The target was a YbjN domain-containing protein from Intestinibaculum porci, possibly just one domain of it: MTIYDKLCDYLTKEQIHYKQLTDDTLCFDFTIEGKFTHLTSFLFINEDSYMVQTSLPMPLKEAGFPMVIDFFTRLNVTMEYGYFSLNKSNGLMSHIIKVDCADSFPSDAVINESIMTGIRLFGAYGVASALYYLLSGILTPAQAMDFVAR

The starting design was a 66-residue minibinder: MSEEEDLYLYSPEEVSERQQDIVEGIEEGKPSKSDLRDFLVLAVVWDRFVNGDDEVFEKLKELIRR

Here is the predicted structure of the unmutated complex.
């Protein structure tokens, strides 16, 4: 049994409909409440590790990079698991978790936490809504951080 | 190319153009694994951006026009 097989078994058991993009990459979608309602998650899978990337759908232009970087920098100081990332190459705003599996296969609890943390942060914890207001010009980065912290 | 440019968000057309830039790089040289991953992720997200939740997409278009 590989890490890939373990992750597929987990997604199937949880009835998460996923697609295989490449031999080592899976993707699937989630719906969240708020102004941005759609998230796409990617599993990038290696022999001894995997990475979960949970992305908002809209690419950001370079003009928006400084405000989102400022907001994510503030937010990441408070993160216990994973981090928010702006990929300057494609403009996508994401939450990233890397899971090291070299010593043992990940448990269902580890897999659940790695897949769901970014979704919960964007959704229930209000990060996607804060980004919406930030990019709409309603909030500054400091105000967007205050929005999430409440 | 006379339309008002959104300062923060790519339009669907601009996303398509960016994907073409990455594809052209593949054809002209040896792209890194990171470049190929960026292309794949953007192509998947673009499909969702165009074919996904219409309410969010329409709202983004409204914000672009303000």
């Amino acid at each position: 049994m590989t890490i890939y097989d373990k992750l597929c078994d987990y997604l199937t058991k949880e009835q998460i409909h996923y697609k295989q993009l490449t031999d080592d990459t899976l993707c699937f979608d989630f719906t969240i409440e708020g102004k941005f309602t759609h998230l796409t998650s990617f599993l990038f899978i290696n022999e001894d590790s995997y990475m979960v990337q949970t992305s908002l759908p809209m690419p950001l232009k370079e003009a928006g990079f400084p405000m989102v970087i400022d907001f994510f920098t503030r937010l990441n100081v408070t993160m216990e698991y994973g981090y928010f990332s702006l990929n300057k190459s494609n403009g996508l705003m994401s939450h990233i978790i890397k899971v090291d599996c070299a010593d043992s296969f990940p448990s269902d609890a580890v897999i659940n936490e790695s897949i769901m943390t970014g979704i919960r942060l964007f959704g229930a914890y209000g990060v996607a809504s804060a980004l919406y207001y930030l990019l709409s010009g309603i909030l500054t980065p400091a105000q967007a951080m205050d929005f999430v912290a409440r | 190319m006379s339309e008002e440019e959104d300062l923060y968000l790519y339009s669907p057309e601009e996303v398509s153009e960016r994907q073409q830039d990455i594809v052209e790089g593949i054809e002209e040289g040896k792209p890194s694994k990171s470049d190929l991953r960026d292309f794949l992720v953007l192509a998947v997200v673009w499909d969702r951006f165009v074919n996904g939740d219409d309410e969010v997409f329409e709202k983004l278009k409204e914000l672009i026009r303000r």

The target site spanned a strand surface (Lys19, Leu21, Asp29, Phe42), loops (Pro57 to Lys61, Ser89, Asn90) and a helical patch (Met67, Tyr132, Leu135). Nothing was measured in a lab: structures were predicted, and outcomes judged from the computed interface. Each variant was compared with the best design so far, called the reference. Swapped residues always belonged to the binder.

## Variant 1

Leucine in place of Asp35 and tyrosine in place of Phe49, both in helix 3, outperformed the start in silico. The start had no reliable placement, but now Tyr49 lay against target His38 and Pro57, and Leu35 grazed target Ser89. Either swap could have been responsible, and both entered the new reference.

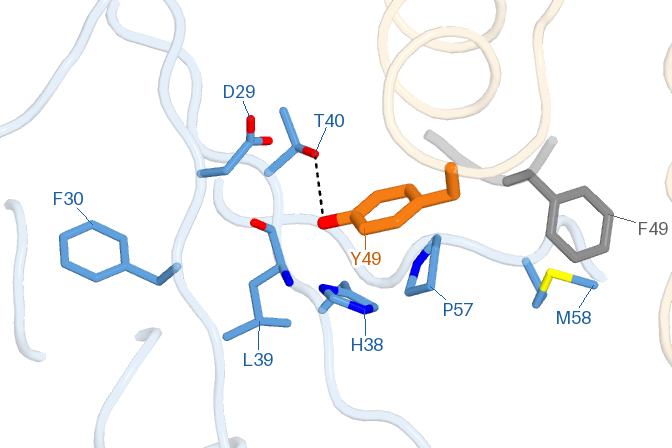
Tyrosine in place of Phe49 near target His38 and Pro57, with old side chain gray, new orange and target blue. These views use one predicted model apiece and draw its polar contacts as dashes; the description keeps to bonds found in a majority of the models.

## Variant 2

Alanine in place of Leu7 and histidine in place of Tyr10 lowered predicted affinity, leaving no dependable pose. Leu7 had only brushed the target, whereas Tyr10, in a loop, had lain along target Pro59, Leu60 and Lys61. Polar histidine may have suited that surface poorly.

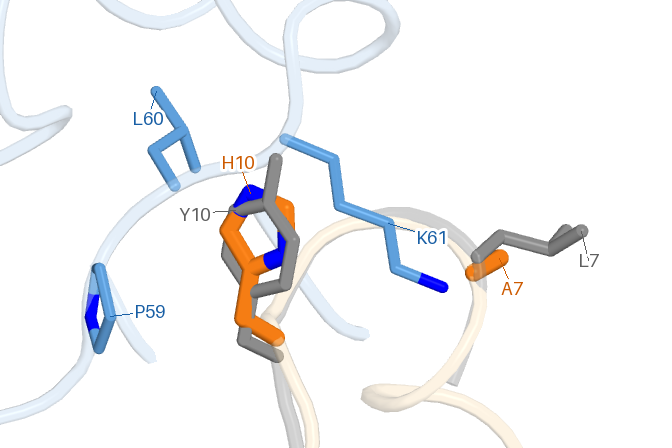
Histidine in place of Tyr10 and alanine in place of Leu7, with target Pro59 to Lys61.

## Variant 3

Isoleucine in place of Leu9, with glycine in place of Glu14, underperformed in silico and could not be placed reliably. Leu9 had nestled among target Phe36, Met58, Leu60 and Leu135. Glycine removed a salt bridge to target Lys61 and may have loosened helix 2.

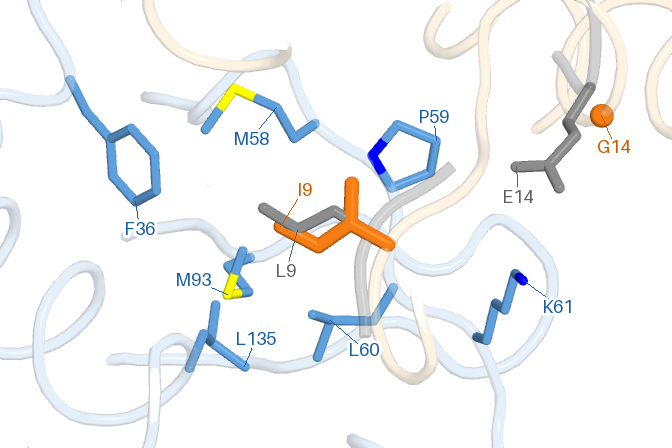
Isoleucine in place of Leu9 and glycine in place of Glu14, near target Met58 and Lys61.

## Variant 4

Aspartate in place of Glu5, leucine in place of Tyr10 and alanine in place of Trp46 were predicted to weaken binding. The pose became uncertain. Glu5 had touched target Tyr132, and Trp46 had covered target Met58 and Pro59, a nonpolar surface that alanine could probably not shield.

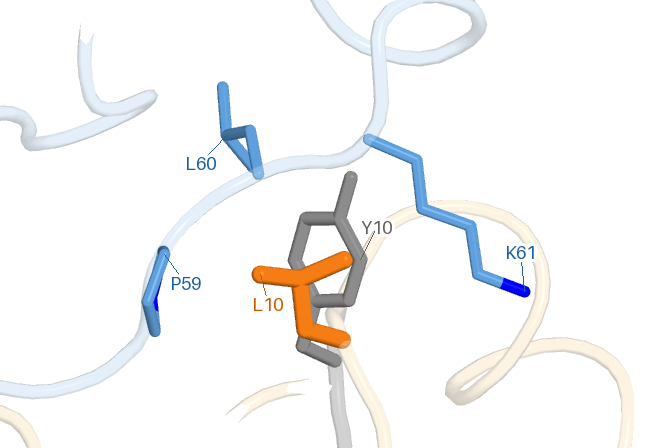
Leucine in place of Tyr10, beside target Pro59 to Lys61.

## Variant 5

With methionine in place of Tyr10, tyrosine in place of Glu14 and glutamate in place of Arg48, predicted affinity was lower. No clear pose remained. Glu14 and Arg48 had formed salt bridges with target Lys61 and Asp29 respectively, and Glu48 would probably have repelled that aspartate.

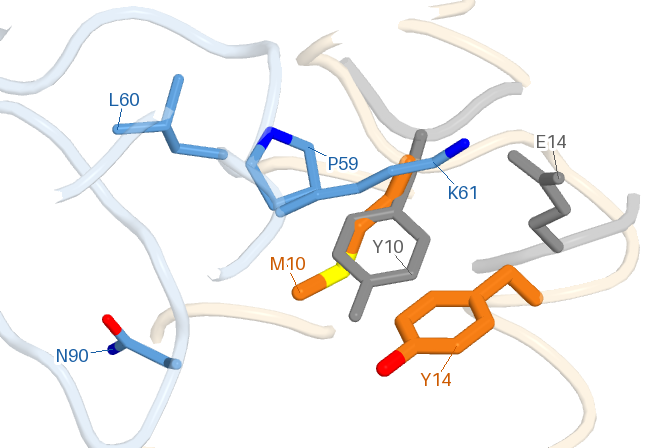
Methionine in place of Tyr10 and tyrosine in place of Glu14, near target Pro59 and Lys61.

## Variant 6

Methionine in place of both Leu7 and Arg37 left predicted affinity about level, and neither swap was kept. Met7 still grazed target Lys61 and Ala63, and Met37 rested on target Phe44 as arginine had, suggesting that this contact needed no charge.

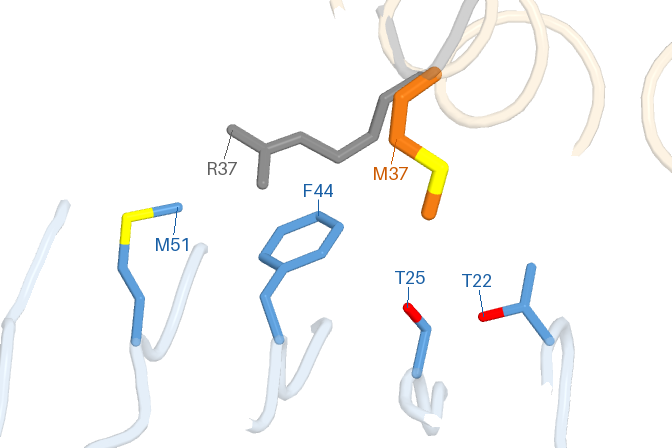
Methionine in place of Arg37, near target Phe44.

## Variant 7

Isoleucine in place of Val44, glutamine in place of Trp46 and valine in place of Ile64 gave a weaker expected binder, with no settled pose. Val44 had fitted against target Leu21 and Phe42, where extra bulk may have crowded. Trp46 had again lost its ring, while Ile64 had only skimmed target Thr22.

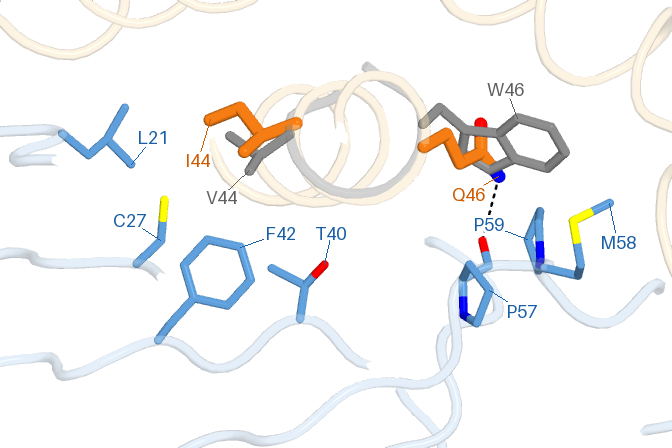
Isoleucine in place of Val44 and glutamine in place of Trp46, near target Phe42 and Pro59.

## Variant 8

Lysine in place of both Leu40 and Arg48, plus leucine in place of Phe57, underperformed in silico. Placement was unreliable. Leu40 had been marginal, but Phe57 had leaned on target Leu21. Lys48 kept its charge yet lacked arginine's broad hydrogen-bonding head, which may have mattered at target Asp29.

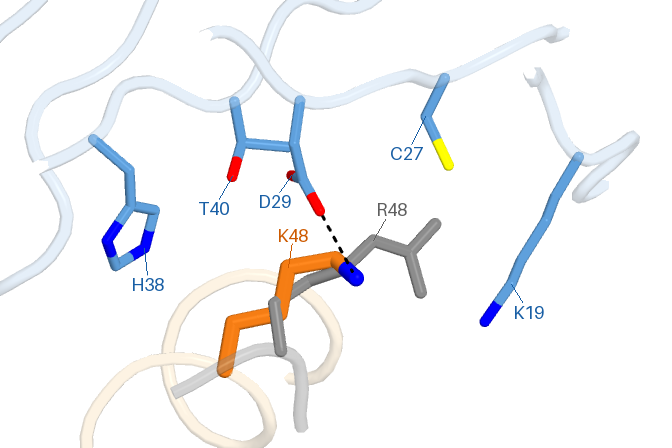
Lysine in place of Arg48, near target Asp29.

## Variant 9

Tyrosine in place of Glu4, aspartate in place of Glu5 and phenylalanine in place of Leu9 performed much like the reference in silico, and were dropped. Phe9 kept leucine's partners, so that pocket apparently accepted a ring. Tyr4 traded target Ser136 for Phe36, Met58 and Tyr132, while Asp5 left target Tyr132 and binder Val15 left target Pro59.

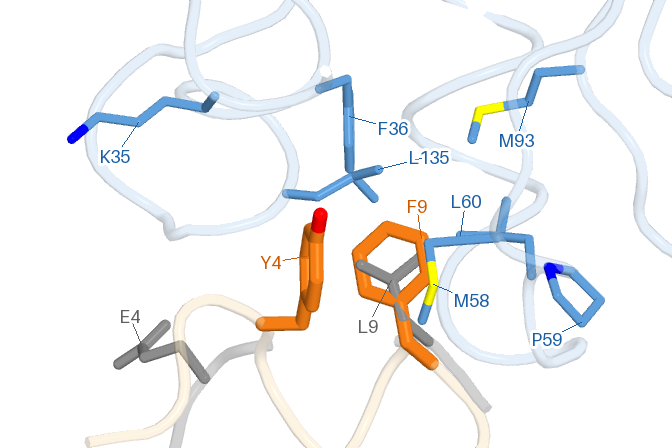
Phenylalanine in place of Leu9 and tyrosine in place of Glu4, near target Phe36 and Met58.

## Variant 10

Predicted affinity fell with alanine in place of Arg18, serine in place of Val41 and glutamate in place of Arg48. No trustworthy pose emerged. Arg18 had hydrogen-bonded to the backbone of target Ser89, and Val41 had met target Phe42 and Phe44, unlikely partners for polar serine. The Asp29 salt bridge was also sacrificed.

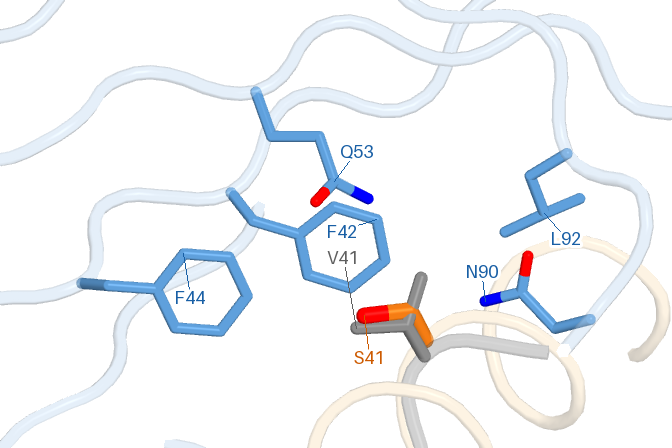
Serine in place of Val41, near target Phe42 and Phe44.

## Variant 11

Alanine in place of Asp38 and phenylalanine in place of Leu42 were expected to make a weaker binder, and the pose lost definition. Leu42 had touched target Pro59, Asn90 and Leu92. Asp38 had hydrogen-bonded to target Asn87, which alanine's side chain could not do, a plausible cause.

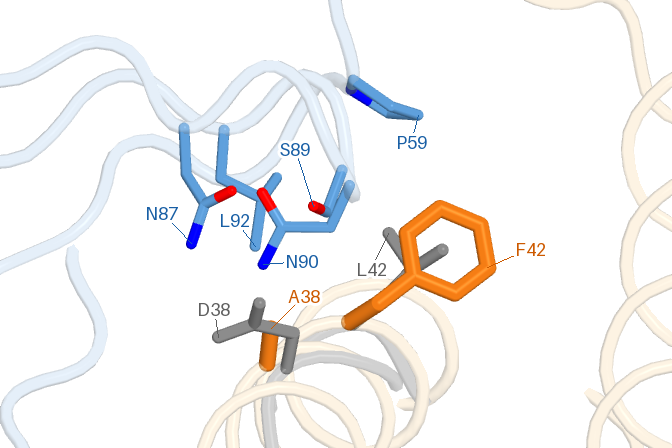
Phenylalanine in place of Leu42 and alanine in place of Asp38, near target Asn87 and Asn90.

## Variant 12

Phenylalanine in place of Glu4 and glutamate in place of Val45 underperformed in silico, without a credible pose. Position 4 had already tolerated a ring. Val45 had sat among target Phe42, Pro57 and Leu92, so burying a charge there seemed the likelier problem.

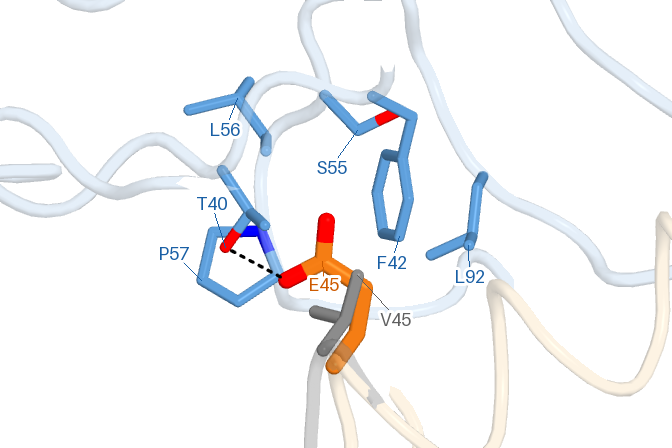
Glutamate in place of Val45, near target Phe42, Pro57 and Leu92.

## Variant 13

Methionine in place of Tyr8 and glutamine in place of Leu9 were predicted to weaken binding. Placement again became doubtful. Tyr8, in helix 1, had spread across target Ala63, Gly64, Met67 and Leu135. Methionine lacked that flat face, and glutamine's amide probably suited Leu9's greasy pocket badly.

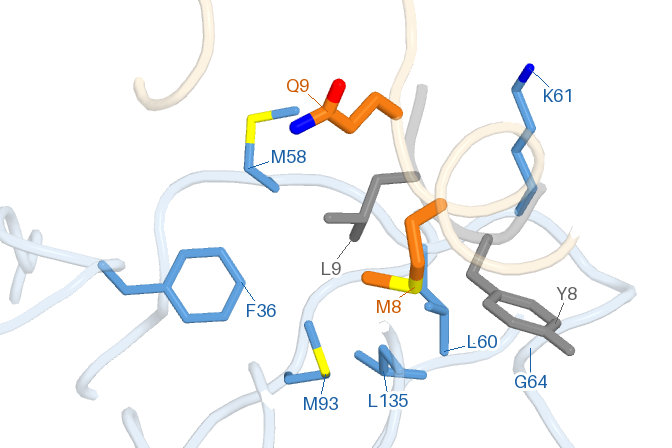
Methionine in place of Tyr8 and glutamine in place of Leu9, near target Gly64 and Leu135.

## Variant 14

Glutamate in place of Tyr10, phenylalanine in place of Leu42 and lysine in place of Arg48 lowered predicted affinity and left the pose unresolved. Charge against target Pro59, or a poorer match to target Asp29, could have contributed, but the swaps could not be separated.

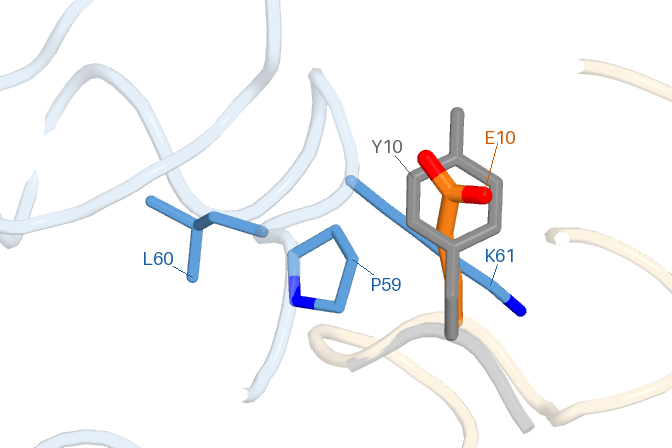
Glutamate in place of Tyr10, beside target Pro59 to Lys61.

## Variant 15

Leucine in place of Tyr10, isoleucine in place of Pro31 and phenylalanine in place of Leu42 outperformed the reference by a wide margin in silico. All three entered the new reference. Leu10 kept the backbone hydrogen bond to target Pro59 but left Leu60, Phe42 stayed on target Pro59 and Asn90 but left Leu92, and Ile31, in a loop, made no lasting contact.

These local changes hardly explained the gain. Farther away, binder Asp54 formed a salt bridge with target Lys19, binder Phe57 reached target Lys19 and Cys27, and binder Arg48 no longer sat close to that like-charged lysine, although Glu14 lost its salt bridge. The binder may have settled differently. Leu10 and Phe42 had both appeared in losing variants, so their effects apparently depended on the accompanying swaps.

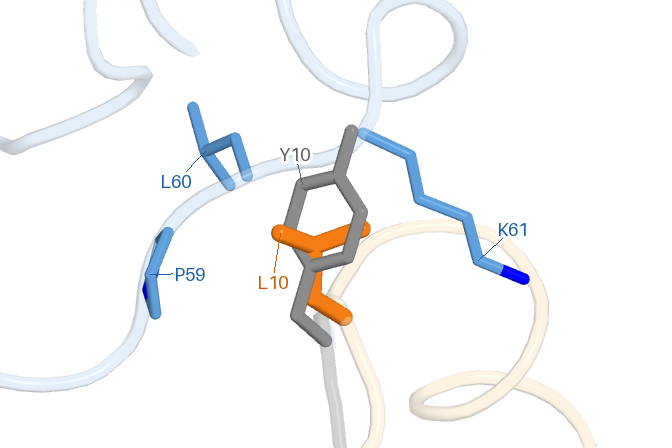
Leucine in place of Tyr10, with target Pro59, Leu60 and Lys61.

## Variant 16

Isoleucine in place of Val45 and aspartate in place of Glu58 made predicted affinity far lower. Ile45 kept valine's partners, target Thr40, Phe42 and Pro57, and position 58 had no steady contact either way. The larger side chain may have nudged helix 3: binder Trp46 and Tyr49 gained contacts, but Arg48 lost its close fit against target Asp29, and Leu9 left target Leu135.

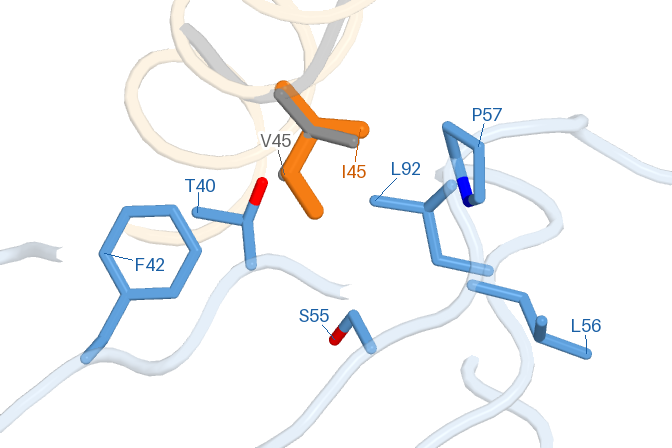
Isoleucine in place of Val45, near target Thr40, Phe42 and Pro57.

## Variant 17

Histidine in place of Glu4, lysine in place of Glu5 and alanine in place of Lys61 underperformed in silico. His4 added a hydrogen bond to the backbone of target Ser136, and Lys5 pressed closer to target Tyr132 and its neighbors. In helix 4, Ala61 touched target Leu21 but gave up lysine's hydrogen bond to the backbone of target Gln20, perhaps the costlier change.

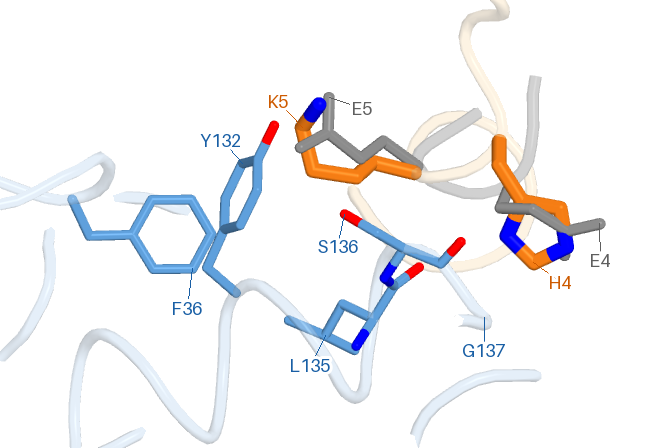
Lysine in place of Glu5 and histidine in place of Glu4, near target Tyr132 and Ser136.

## Variant 18

Glutamate in place of Arg48 and proline in place of Asp54 were predicted to weaken binding greatly, and no reliable pose survived. The swaps removed salt bridges to target Asp29 and Lys19 together. Every variant that replaced Arg48 had fared worse, though none changed it alone.

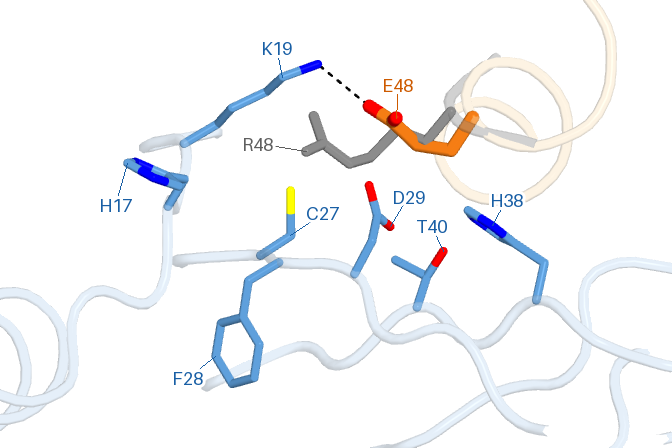
Glutamate in place of Arg48, near target Lys19 and Asp29.

## Variant 19

Aspartate in place of Glu4, methionine in place of Tyr8 and proline in place of Leu35 gave a much weaker expected binder. Met8 kept the backbone hydrogen bond to target Lys61 but lost target Ala63 and Leu135. Asp4 and Pro35 had no steady partners, and proline may have distorted helix 3, where binder Asp38 left target Ser89. New contacts from binder Leu7 evidently did not compensate.

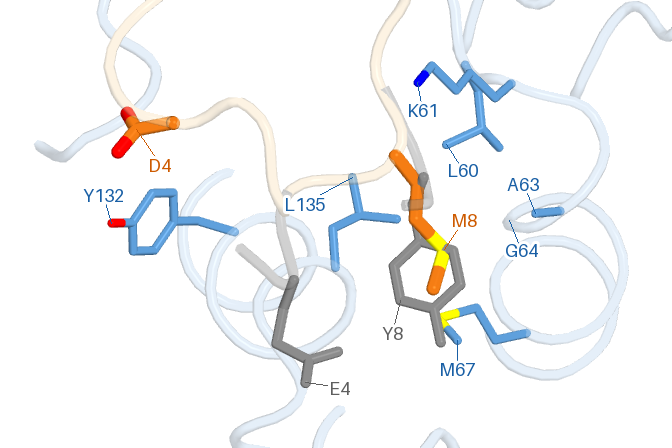
Methionine in place of Tyr8 and aspartate in place of Glu4, near target Met67 and Leu135.

## What the target wanted

The best design was variant 15, which carried Leu10, Ile31, Leu35, Phe42 and Tyr49 and far outperformed the start in silico: MSEEEDLYLLSPEEVSERQQDIVEGIEEGKISKSLLRDFLVFAVVWDRYVNGDDEVFEKLKELIRR

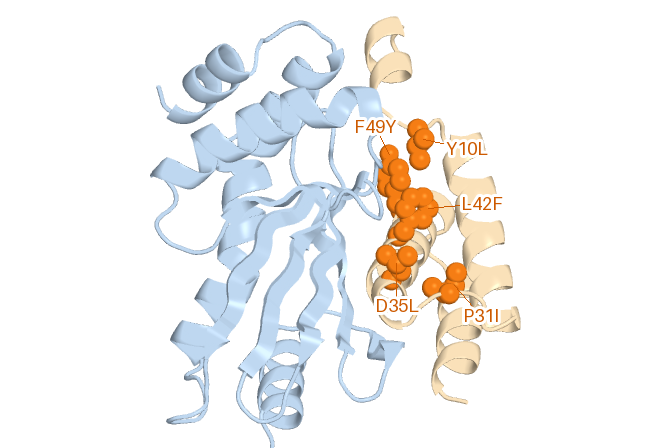
The final complex, target pale blue and binder pale orange, with side chains changed from the start as orange spheres.

The predictions favored a nonpolar center on binder helix 3: compact valines at 41, 44 and 45 against target Phe42, flanked by aromatic rings at 42 and 49 on target Pro59 and Pro57. Near the binder's N-terminus, they favored tyrosine at 8, leucine or phenylalanine at 9, and, in the final context, leucine at 10, with backbone hydrogen bonds to target Pro59 and Lys61. In helix 4, binder Phe57 and Ile64 covered target Leu21.

Around these, the predictions favored matched polar partners: binder Arg48 with target Asp29, Asp54 with target Lys19, Asp38 with target Asn87, and Lys61 with the backbone of target Gln20. They disfavored breaking those pairs, putting polar groups at 9, 41 or 45, enlarging Val44 or Val45, and removing the rings at 8, 46 or 57. Because swaps always came in groups, each of these preferences remained an inference.